# Reading a minibinder's interface with a PadR-domain protein

A tyrosine stands out from a helix of the target, offering an aromatic ring to lean on and a hydroxyl for hydrogen bonding. The target is a Bacilli protein containing the N-terminal domain of a PadR transcription regulator, and its designed partner is a helical minibinder of 68 residues. All structures and binding outcomes here are computed, and none is measured.

Target sequence: MTETAFYILLSLLTPMHGYAIMKHVATITNQRVILSAGTMYGTLQKLERTELIRFVTAEDQRKIYQITPAGRRQLTAERARLGELMANSRMLEQ

Starting binder: MTPIERLDVWFADSFANAGSLRALLQQLKDYARYYKAAYDRLRDQTLETIVDVLRTKIDSVEEEIAKQ

Computed backbone of the complex, before any changes:
């Protein structure tokens, strides 16, 4: 899973529209990850095609998305994978 | 570059160099209206994405204006 997809899925634990997602990702990464609208919508399309997120409704022409149960399972699996990498990297600690 | 990549590049440059955020906002709204009308007629997925991208850029410019 890409870092972009991971943070978009995390954001969509709460239903959000595009601009809200961009702001949320920037906030939780302390401005390290700044998504362009194009990159974000490209990722949303991929996540929607794989059923990890779903369209909820449109408010004033803003599409609102939300994570699906499948998306939550993928997010949980990815978190576990990252935990293994972090645990194994403790070989760097002396 | 894809049309959406070109739009992102154009917006980043326009936003960084904007002499008037309100003029940029109006330009974005005009583009969004045009592409929305095209999408309604043609139902093309790329046009739908362009509208979504433009709407998001409008939101970001509106928020920047509100900070001033």
């Amino acid at each position: 899973m890409t870092e972009t997809a991971f943070y978009i899925l995390l954001s969509l634990l709460t239903p959000m529209h595009g601009y809200a997602i961009m702001k949320h990702v920037a906030t939780i990464t302390n401005q390290r990850v700044i998504l362009s609208a194009g990159t974000m919508y490209g990722t949303l399309q991929k996540l929607e095609r794989t059923e990890l997120i779903r369209f909820v409704t449109a408010e004033d022409q803003r599409k609102i998305y939300q994570i699906t149960p499948a998306g939550r399972r993928q997010l949980t699996a990815e978190r576990a994978r990252l935990g293994e990498l972090m645990a194994n990297s403790r070989m760097l600690e002396q | 570059m894809t049309p959406i990549e070109r739009l992102d590049v154009w917006f980043a440059d326009s936003f960084a160099n904007a002499g008037s955020l309100r003029a940029l906002l109006q330009q974005l709204k005009d583009y969004a209206r045009y592409y929305k009308a095209a999408y309604d007629r043609l139902r093309d997925q790329t046009l739908e994405t362009i509208v979504d991208v433009l709407r998001t850029k409008i939101d970001s410019v509106e928020e920047e204006i509100a900070k001033q």

The binder's third helix runs past target Tyr19, Ala37 and Tyr41 and the basic pair Arg62 and Lys63, while its first helix meets target Ser36 and Gly38. Every change is made in the binder, and each mutant is built on and compared with the incumbent, the best design so far.

## 1. p.Asp59Lys

Binder Asp59 rests against target Tyr19 and forms a salt bridge with target Arg62. Should we consider p.Asp59Lys a downgrade from the incumbent?

Yes, a large predicted downgrade. The mutant cannot be placed reliably on the target, plausibly because lysine turns an attraction to the arginine into repulsion.

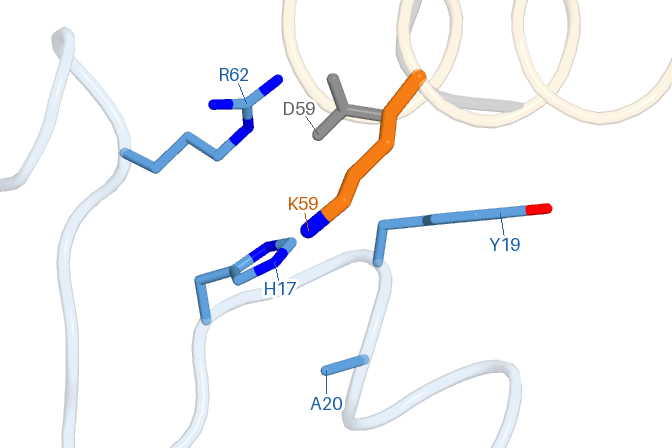
Binder p.Asp59Lys is laid onto the earlier pose, with the old side chain gray, the new one orange, and target His17, Tyr19 and Arg62 blue. The close-ups each come from a single predicted structure, whose polar contacts are dashed; the text counts only contacts that most of the models share.

## 2. p.Asp8Asn

Binder Asp8 hydrogen-bonds to target Ser36 and the backbone of target Gly38. Is p.Asp8Asn an upgrade?

No, it is a steep predicted downgrade, with no dependable pose. Asparagine keeps the shape but drops the charge, which suggests that the backbone amides at the start of this target helix prefer a carboxylate.

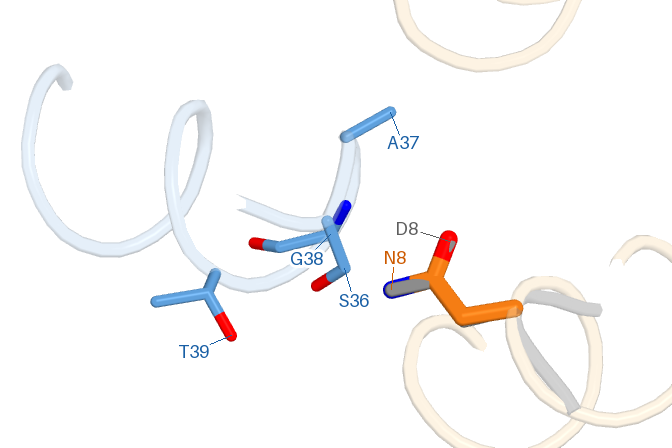
Binder p.Asp8Asn is overlaid on the earlier pose beside target Ser36, Gly38 and Thr39.

## 3. p.Asp52Tyr

Binder Asp52 lies against target Tyr41 and Lys63, pairing with the lysine's charge. What verdict describes the predicted effect of p.Asp52Tyr on binding?

Decline, and a large one. The complex becomes uncertain, with the missing charge and the ring's bulk both possible causes.

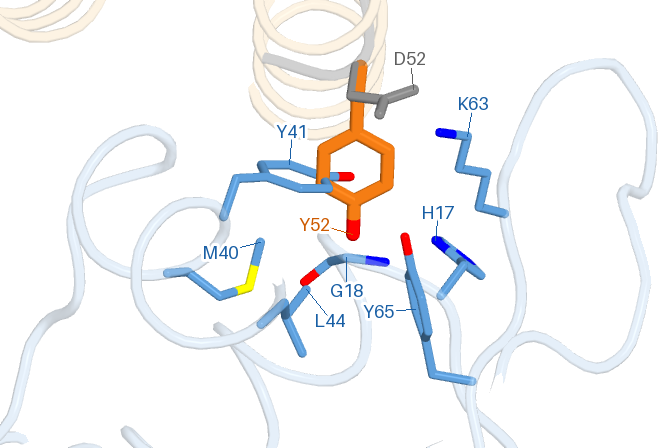
Binder p.Asp52Tyr is superimposed on the earlier pose near target Tyr41, Leu44 and Lys63.

## 4. p.Thr56Ser

Binder Thr56 nestles among target Tyr19, Met22 and Ala37 and hydrogen-bonds to target Tyr41. Does p.Thr56Ser count as a gain-of-binding mutant?

No, it is predicted to lose binding heavily, and no trustworthy arrangement emerges. Serine retains the hydroxyl, so threonine's methyl group probably supplies important packing.

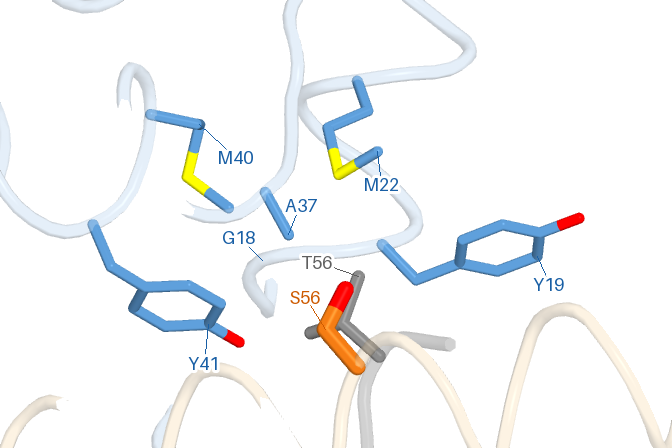
Binder p.Thr56Ser appears among target Tyr19, Met22, Ala37 and Tyr41.

## 5. p.Glu48Leu

Binder Glu48 leans on target Lys63 and forms a salt bridge with it. Is p.Glu48Leu expected to increase affinity?

No, a decrease is expected. The new contacts cannot be read with confidence, but leucine's inability to pair with a charge is a likely cost.

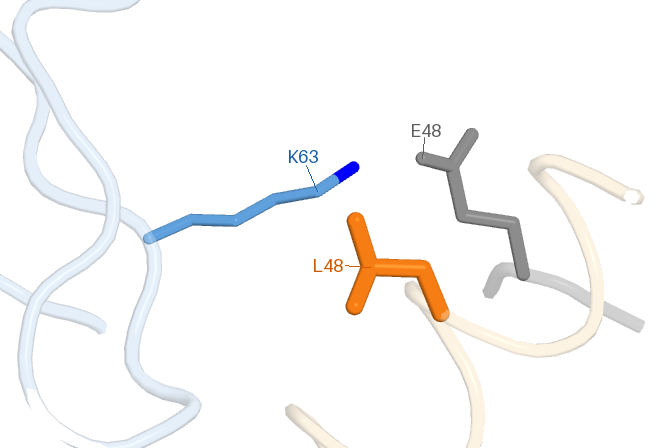
Binder p.Glu48Leu is shown beside target Lys63.

## 6. p.Val53Ile

Binder Val53 sits against target Ala37 and Tyr41. Is the p.Val53Ile mutant a poorer binder than the incumbent?

No, it is predicted to be about equivalent, and valine stays. Isoleucine keeps those neighbors and also reaches target Gly38, so there seems to be room for an extra carbon but little reward for it.

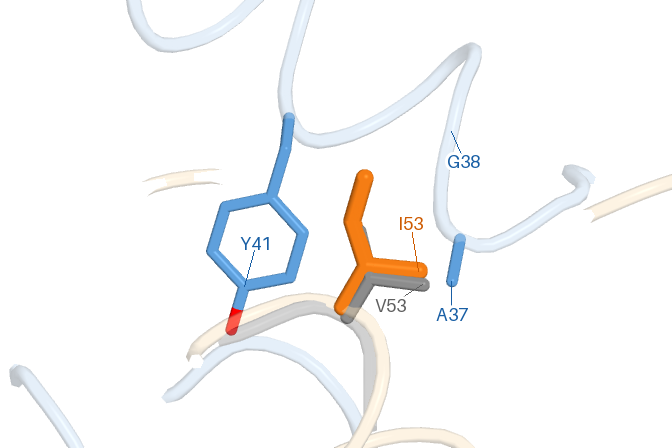
Binder p.Val53Ile faces target Ala37, Gly38 and Tyr41.

## 7. p.Thr56Tyr

Binder Thr56 combines a hydrogen bond to target Tyr41 with packing against target Tyr19, Met22 and Ala37. Would p.Thr56Tyr be a downgrade?

Yes, a downgrade is predicted, and the binder's placement is unresolved. Taken with the serine result, this suggests a niche fitted to threonine's size, where simply carrying a hydroxyl is not enough.

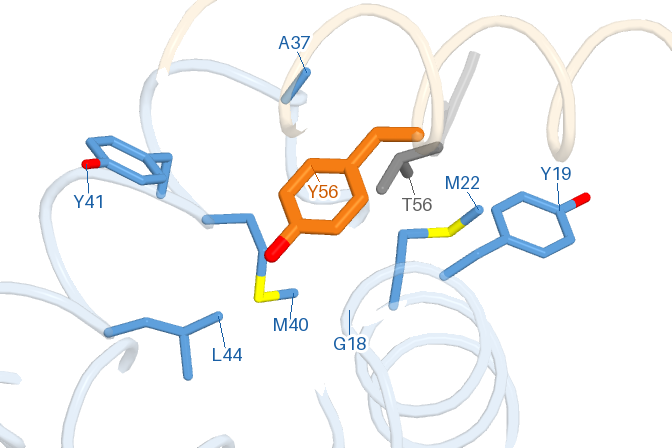
Binder p.Thr56Tyr is drawn with target Tyr19, Met22, Ala37 and Tyr41.

## 8. p.Val53His

Binder Val53 offers a nonpolar surface to target Ala37 and Tyr41. Is p.Val53His an upgrade over the incumbent?

No, it is a severe computed downgrade that leaves no convincing pose. Since isoleucine is tolerated, this patch probably suits branched aliphatic groups better than a polar ring.

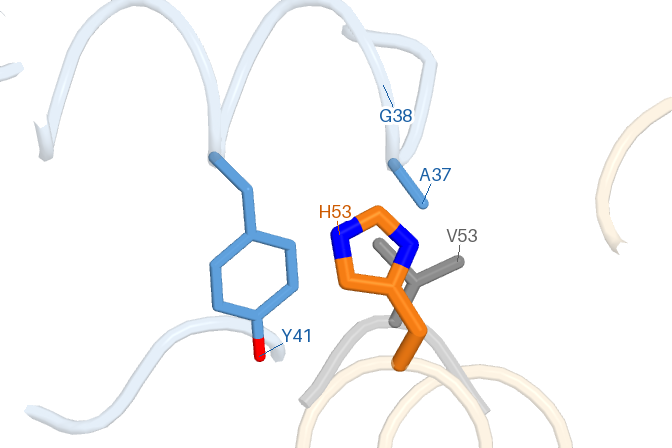
Binder p.Val53His is seen near target Ala37, Gly38 and Tyr41.

## 9. p.Glu63Asp

Binder Glu63 touches and hydrogen-bonds to target Tyr19, and forms a salt bridge with target Lys23. What does p.Glu63Asp mean for predicted binding?

Improvement, and this mutant becomes the incumbent. Aspartate keeps the tyrosine interactions but gives up the salt bridge, while binder Lys57 comes to rest on target Ala37. The shorter side chain may let the helix settle more comfortably. Notice that a design can advance while losing a charge pair.

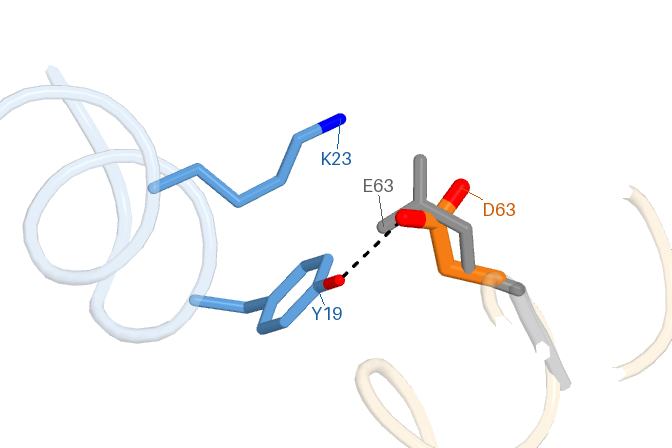
Binder p.Glu63Asp is shown with target Tyr19 and Lys23.

## 10. p.Tyr31Met and p.Ser60Val

Binder Tyr31, in the second helix, has no lasting contact with the target, whereas binder Ser60 touches target Tyr19. Do p.Tyr31Met and p.Ser60Val together make a gain-of-binding mutant?

Yes, it gains predicted binding, and both changes carry forward. Binder Met31 likewise makes no steady contact, Val60 lies on the tyrosine, and binder Arg55 no longer sits close to the like charge of target Arg62. Valine may suit the ring better than serine, but neither change is tested alone, so neither can take the credit.

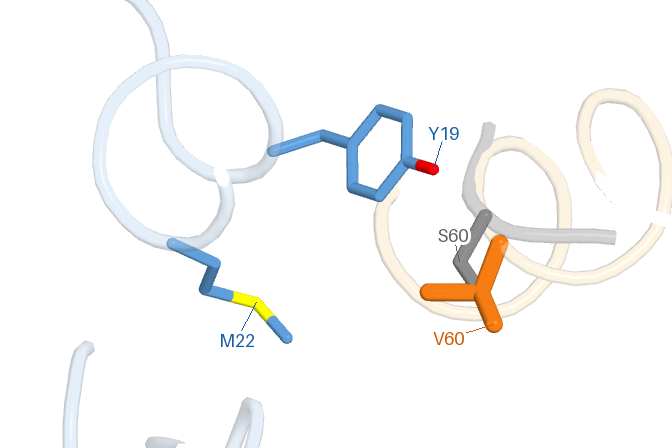
Binder p.Ser60Val appears beside target Tyr19 and Met22.

## 11. p.Lys57Asn

In the incumbent, binder Lys57 rests on target Ala37. Should we expect p.Lys57Asn to raise affinity?

Yes, a large increase is expected, making this the new incumbent. Asparagine only grazes the alanine. Elsewhere, binder Asp8 gains packing against target Gly38 and a hydrogen bond to the backbone of target Thr39, while binder Arg55 loses its hydrogen bond to target Gln61. Removing the long lysine may allow the first helix to seat more closely.

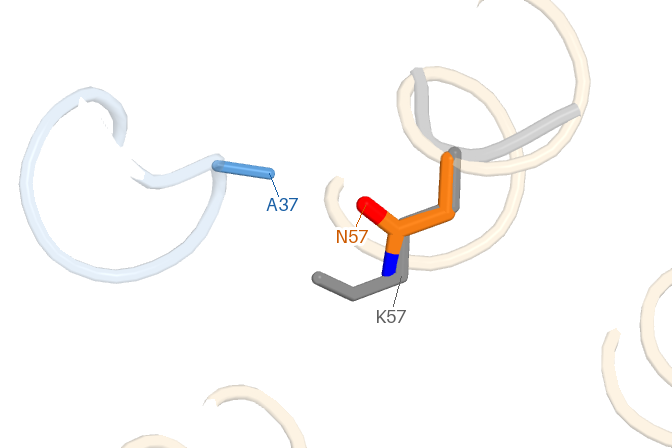
Binder p.Lys57Asn is drawn next to target Ala37.

## 12. p.Ala38Leu

The binder's Ala38 lies in its second helix and makes no sustained target contact. Does p.Ala38Leu give a poorer binder?

No, predicted binding is much the same, and alanine remains. Leucine also stays out of the interface, which probably explains the indifference. Binder Asp8 loses its packing against target Gly38 without evident cost.

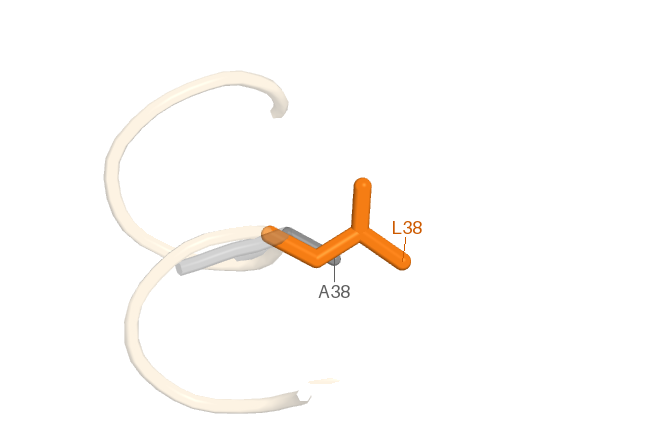
Binder p.Ala38Leu is shown with no target residue near enough to draw.

## 13. p.Asp59Trp

Binder Asp59 still touches target Tyr19 and pairs with target Arg62. Should p.Asp59Trp be regarded as a downgrade?

Yes, it is a predicted downgrade. Tryptophan lies against both target residues, but its broad surface apparently cannot repay the lost salt bridge.

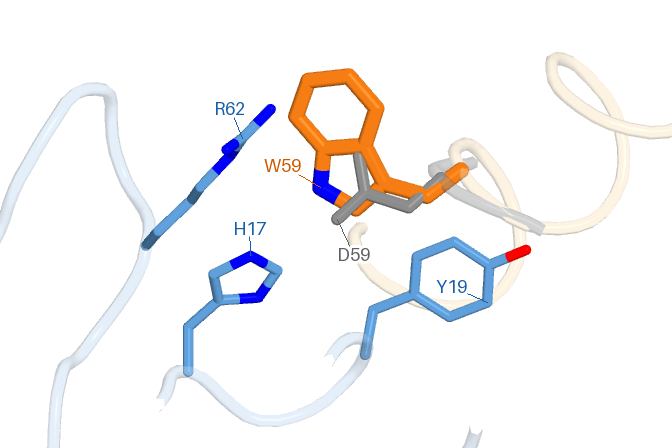
Binder p.Asp59Trp is pictured with target His17, Tyr19 and Arg62.

## 14. p.Glu48Tyr

Binder Glu48 meets the target through its salt bridge to Lys63. Is p.Glu48Tyr an upgrade for binding?

No, it is a computed downgrade. Tyrosine touches the lysine without balancing its charge. Leucine also falls short here, so the acid is probably what matters.

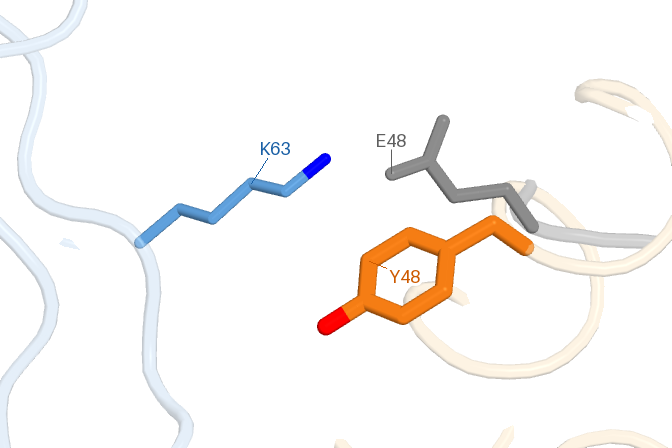
Binder p.Glu48Tyr appears alongside target Lys63.

## 15. p.Asp59Gly

Binder Asp59 supplies packing for target Tyr19 and a countercharge for target Arg62. Which word sums up the modelled binding effect of p.Asp59Gly?

Decline, by a wide margin. Glycine scarcely brushes the tyrosine, the salt bridge is gone, and binder Asp8 stops packing against target Gly38. Glycine may also loosen the helix, adding to the cost of the missing side chain.

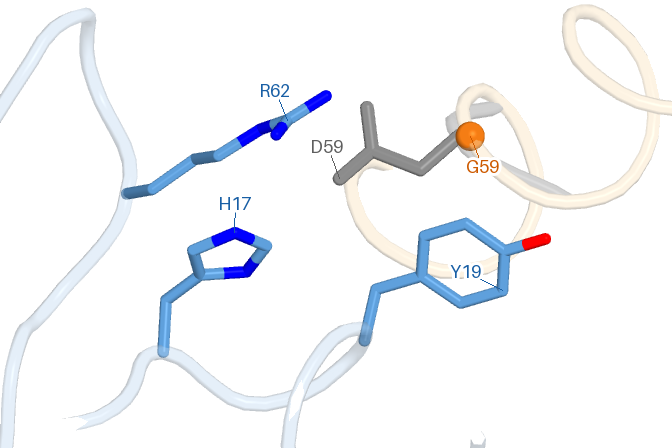
Binder p.Asp59Gly is seen with target His17, Tyr19 and Arg62.

## 16. p.Asp8Gly and p.Asp59Thr

Binder Asp8 hydrogen-bonds to target Ser36 and the backbone of target Gly38 and Thr39, also resting on that glycine. Binder Asp59 engages target Tyr19 and Arg62. Does combining p.Asp8Gly with p.Asp59Thr bring a gain of binding?

No, a large loss is predicted, with no credible docking arrangement. Removing acids from separate parts of the interface probably weakens both, though their shares cannot be separated here.

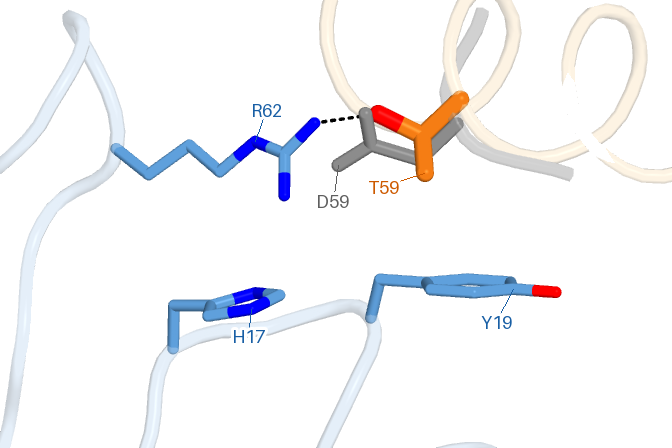
Binder p.Asp59Thr is shown near target His17, Tyr19 and Arg62.

## 17. p.Asp59Tyr

Binder Asp59 lies on target Tyr19 while bridging to target Arg62. Is higher affinity expected from p.Asp59Tyr?

No, lower affinity is expected. Like tryptophan, tyrosine contacts both residues without a salt bridge. The rings cost less than glycine, suggesting that packing partly makes up for the absent charge.

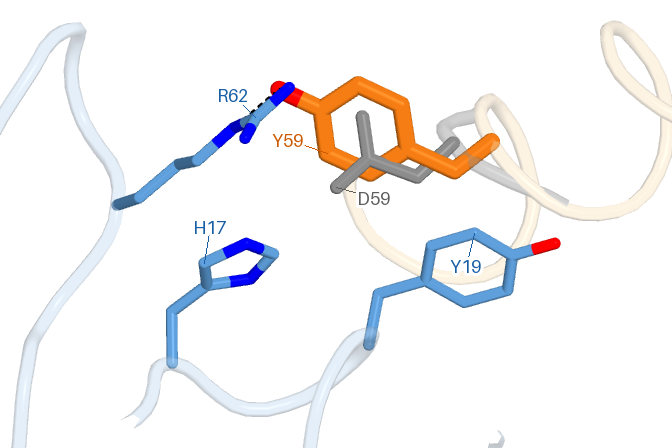
Binder p.Asp59Tyr is drawn beside target His17, Tyr19 and Arg62.

## 18. p.Asp8Ile

Binder Asp8 sits against target Gly38, hydrogen-bonding to target Ser36 and the backbone of Gly38 and Thr39. Is the p.Asp8Ile mutant a poorer binder than the incumbent?

Yes, it is predicted to be far poorer. Isoleucine still touches the glycine, but the hydrogen bonds vanish. Binder Ile4, Glu48 and Thr49 lose their respective interactions with target Gly38, Lys63 and Gln45. Binder Lys36 and Val51 now meet target Gln61, and binder Asp52 gains a backbone hydrogen bond to target Tyr41. Without its polar anchor, the binder appears to slide into a less favorable position.

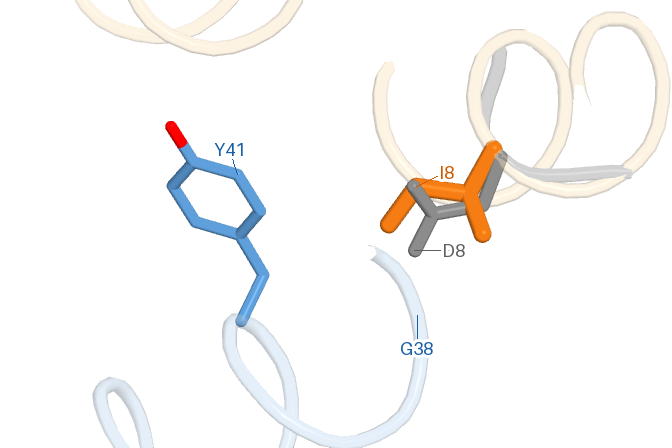
Binder p.Asp8Ile is shown near target Gly38 and Tyr41, with the old binder laid onto the new pose.

## The best design and what the target favors

The best design is mutant 11, which carries p.Tyr31Met, p.Lys57Asn, p.Ser60Val and p.Glu63Asp. It ranks far above the start, and its interface is predicted with confidence.

Final binder: MTPIERLDVWFADSFANAGSLRALLQQLKDMARYYKAAYDRLRDQTLETIVDVLRTNIDVVEDEIAKQ

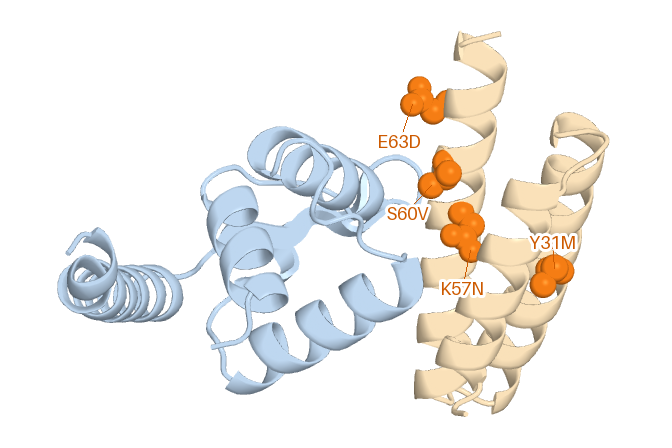
The whole final complex shows the target in pale blue and the binder in pale orange, with side chains that differ from the start as orange spheres.

The predictions favor well-placed acids. Binder Asp8 meets target Ser36 and the backbone of Gly38 and Thr39, where even asparagine is a poor substitute. Binder Asp59 pairs with target Arg62, and binder Glu48 and Asp52 pair with target Lys63.

Between these anchors, they favor a close fit: threonine at binder position 56, and valine or isoleucine at 53. Binder Ile4 and Thr49 also contact the target, though no mutant tests them. Around target Tyr19, the preferred binder has the shorter acid at 63 and valine at 60, the latter tested only together with Met31. At binder position 57, asparagine is strongly preferred to lysine.

The predictions argue against neutralizing or reversing the anchoring charges, trading them for aromatic bulk, shrinking or enlarging binder Thr56, or placing a polar ring at binder position 53.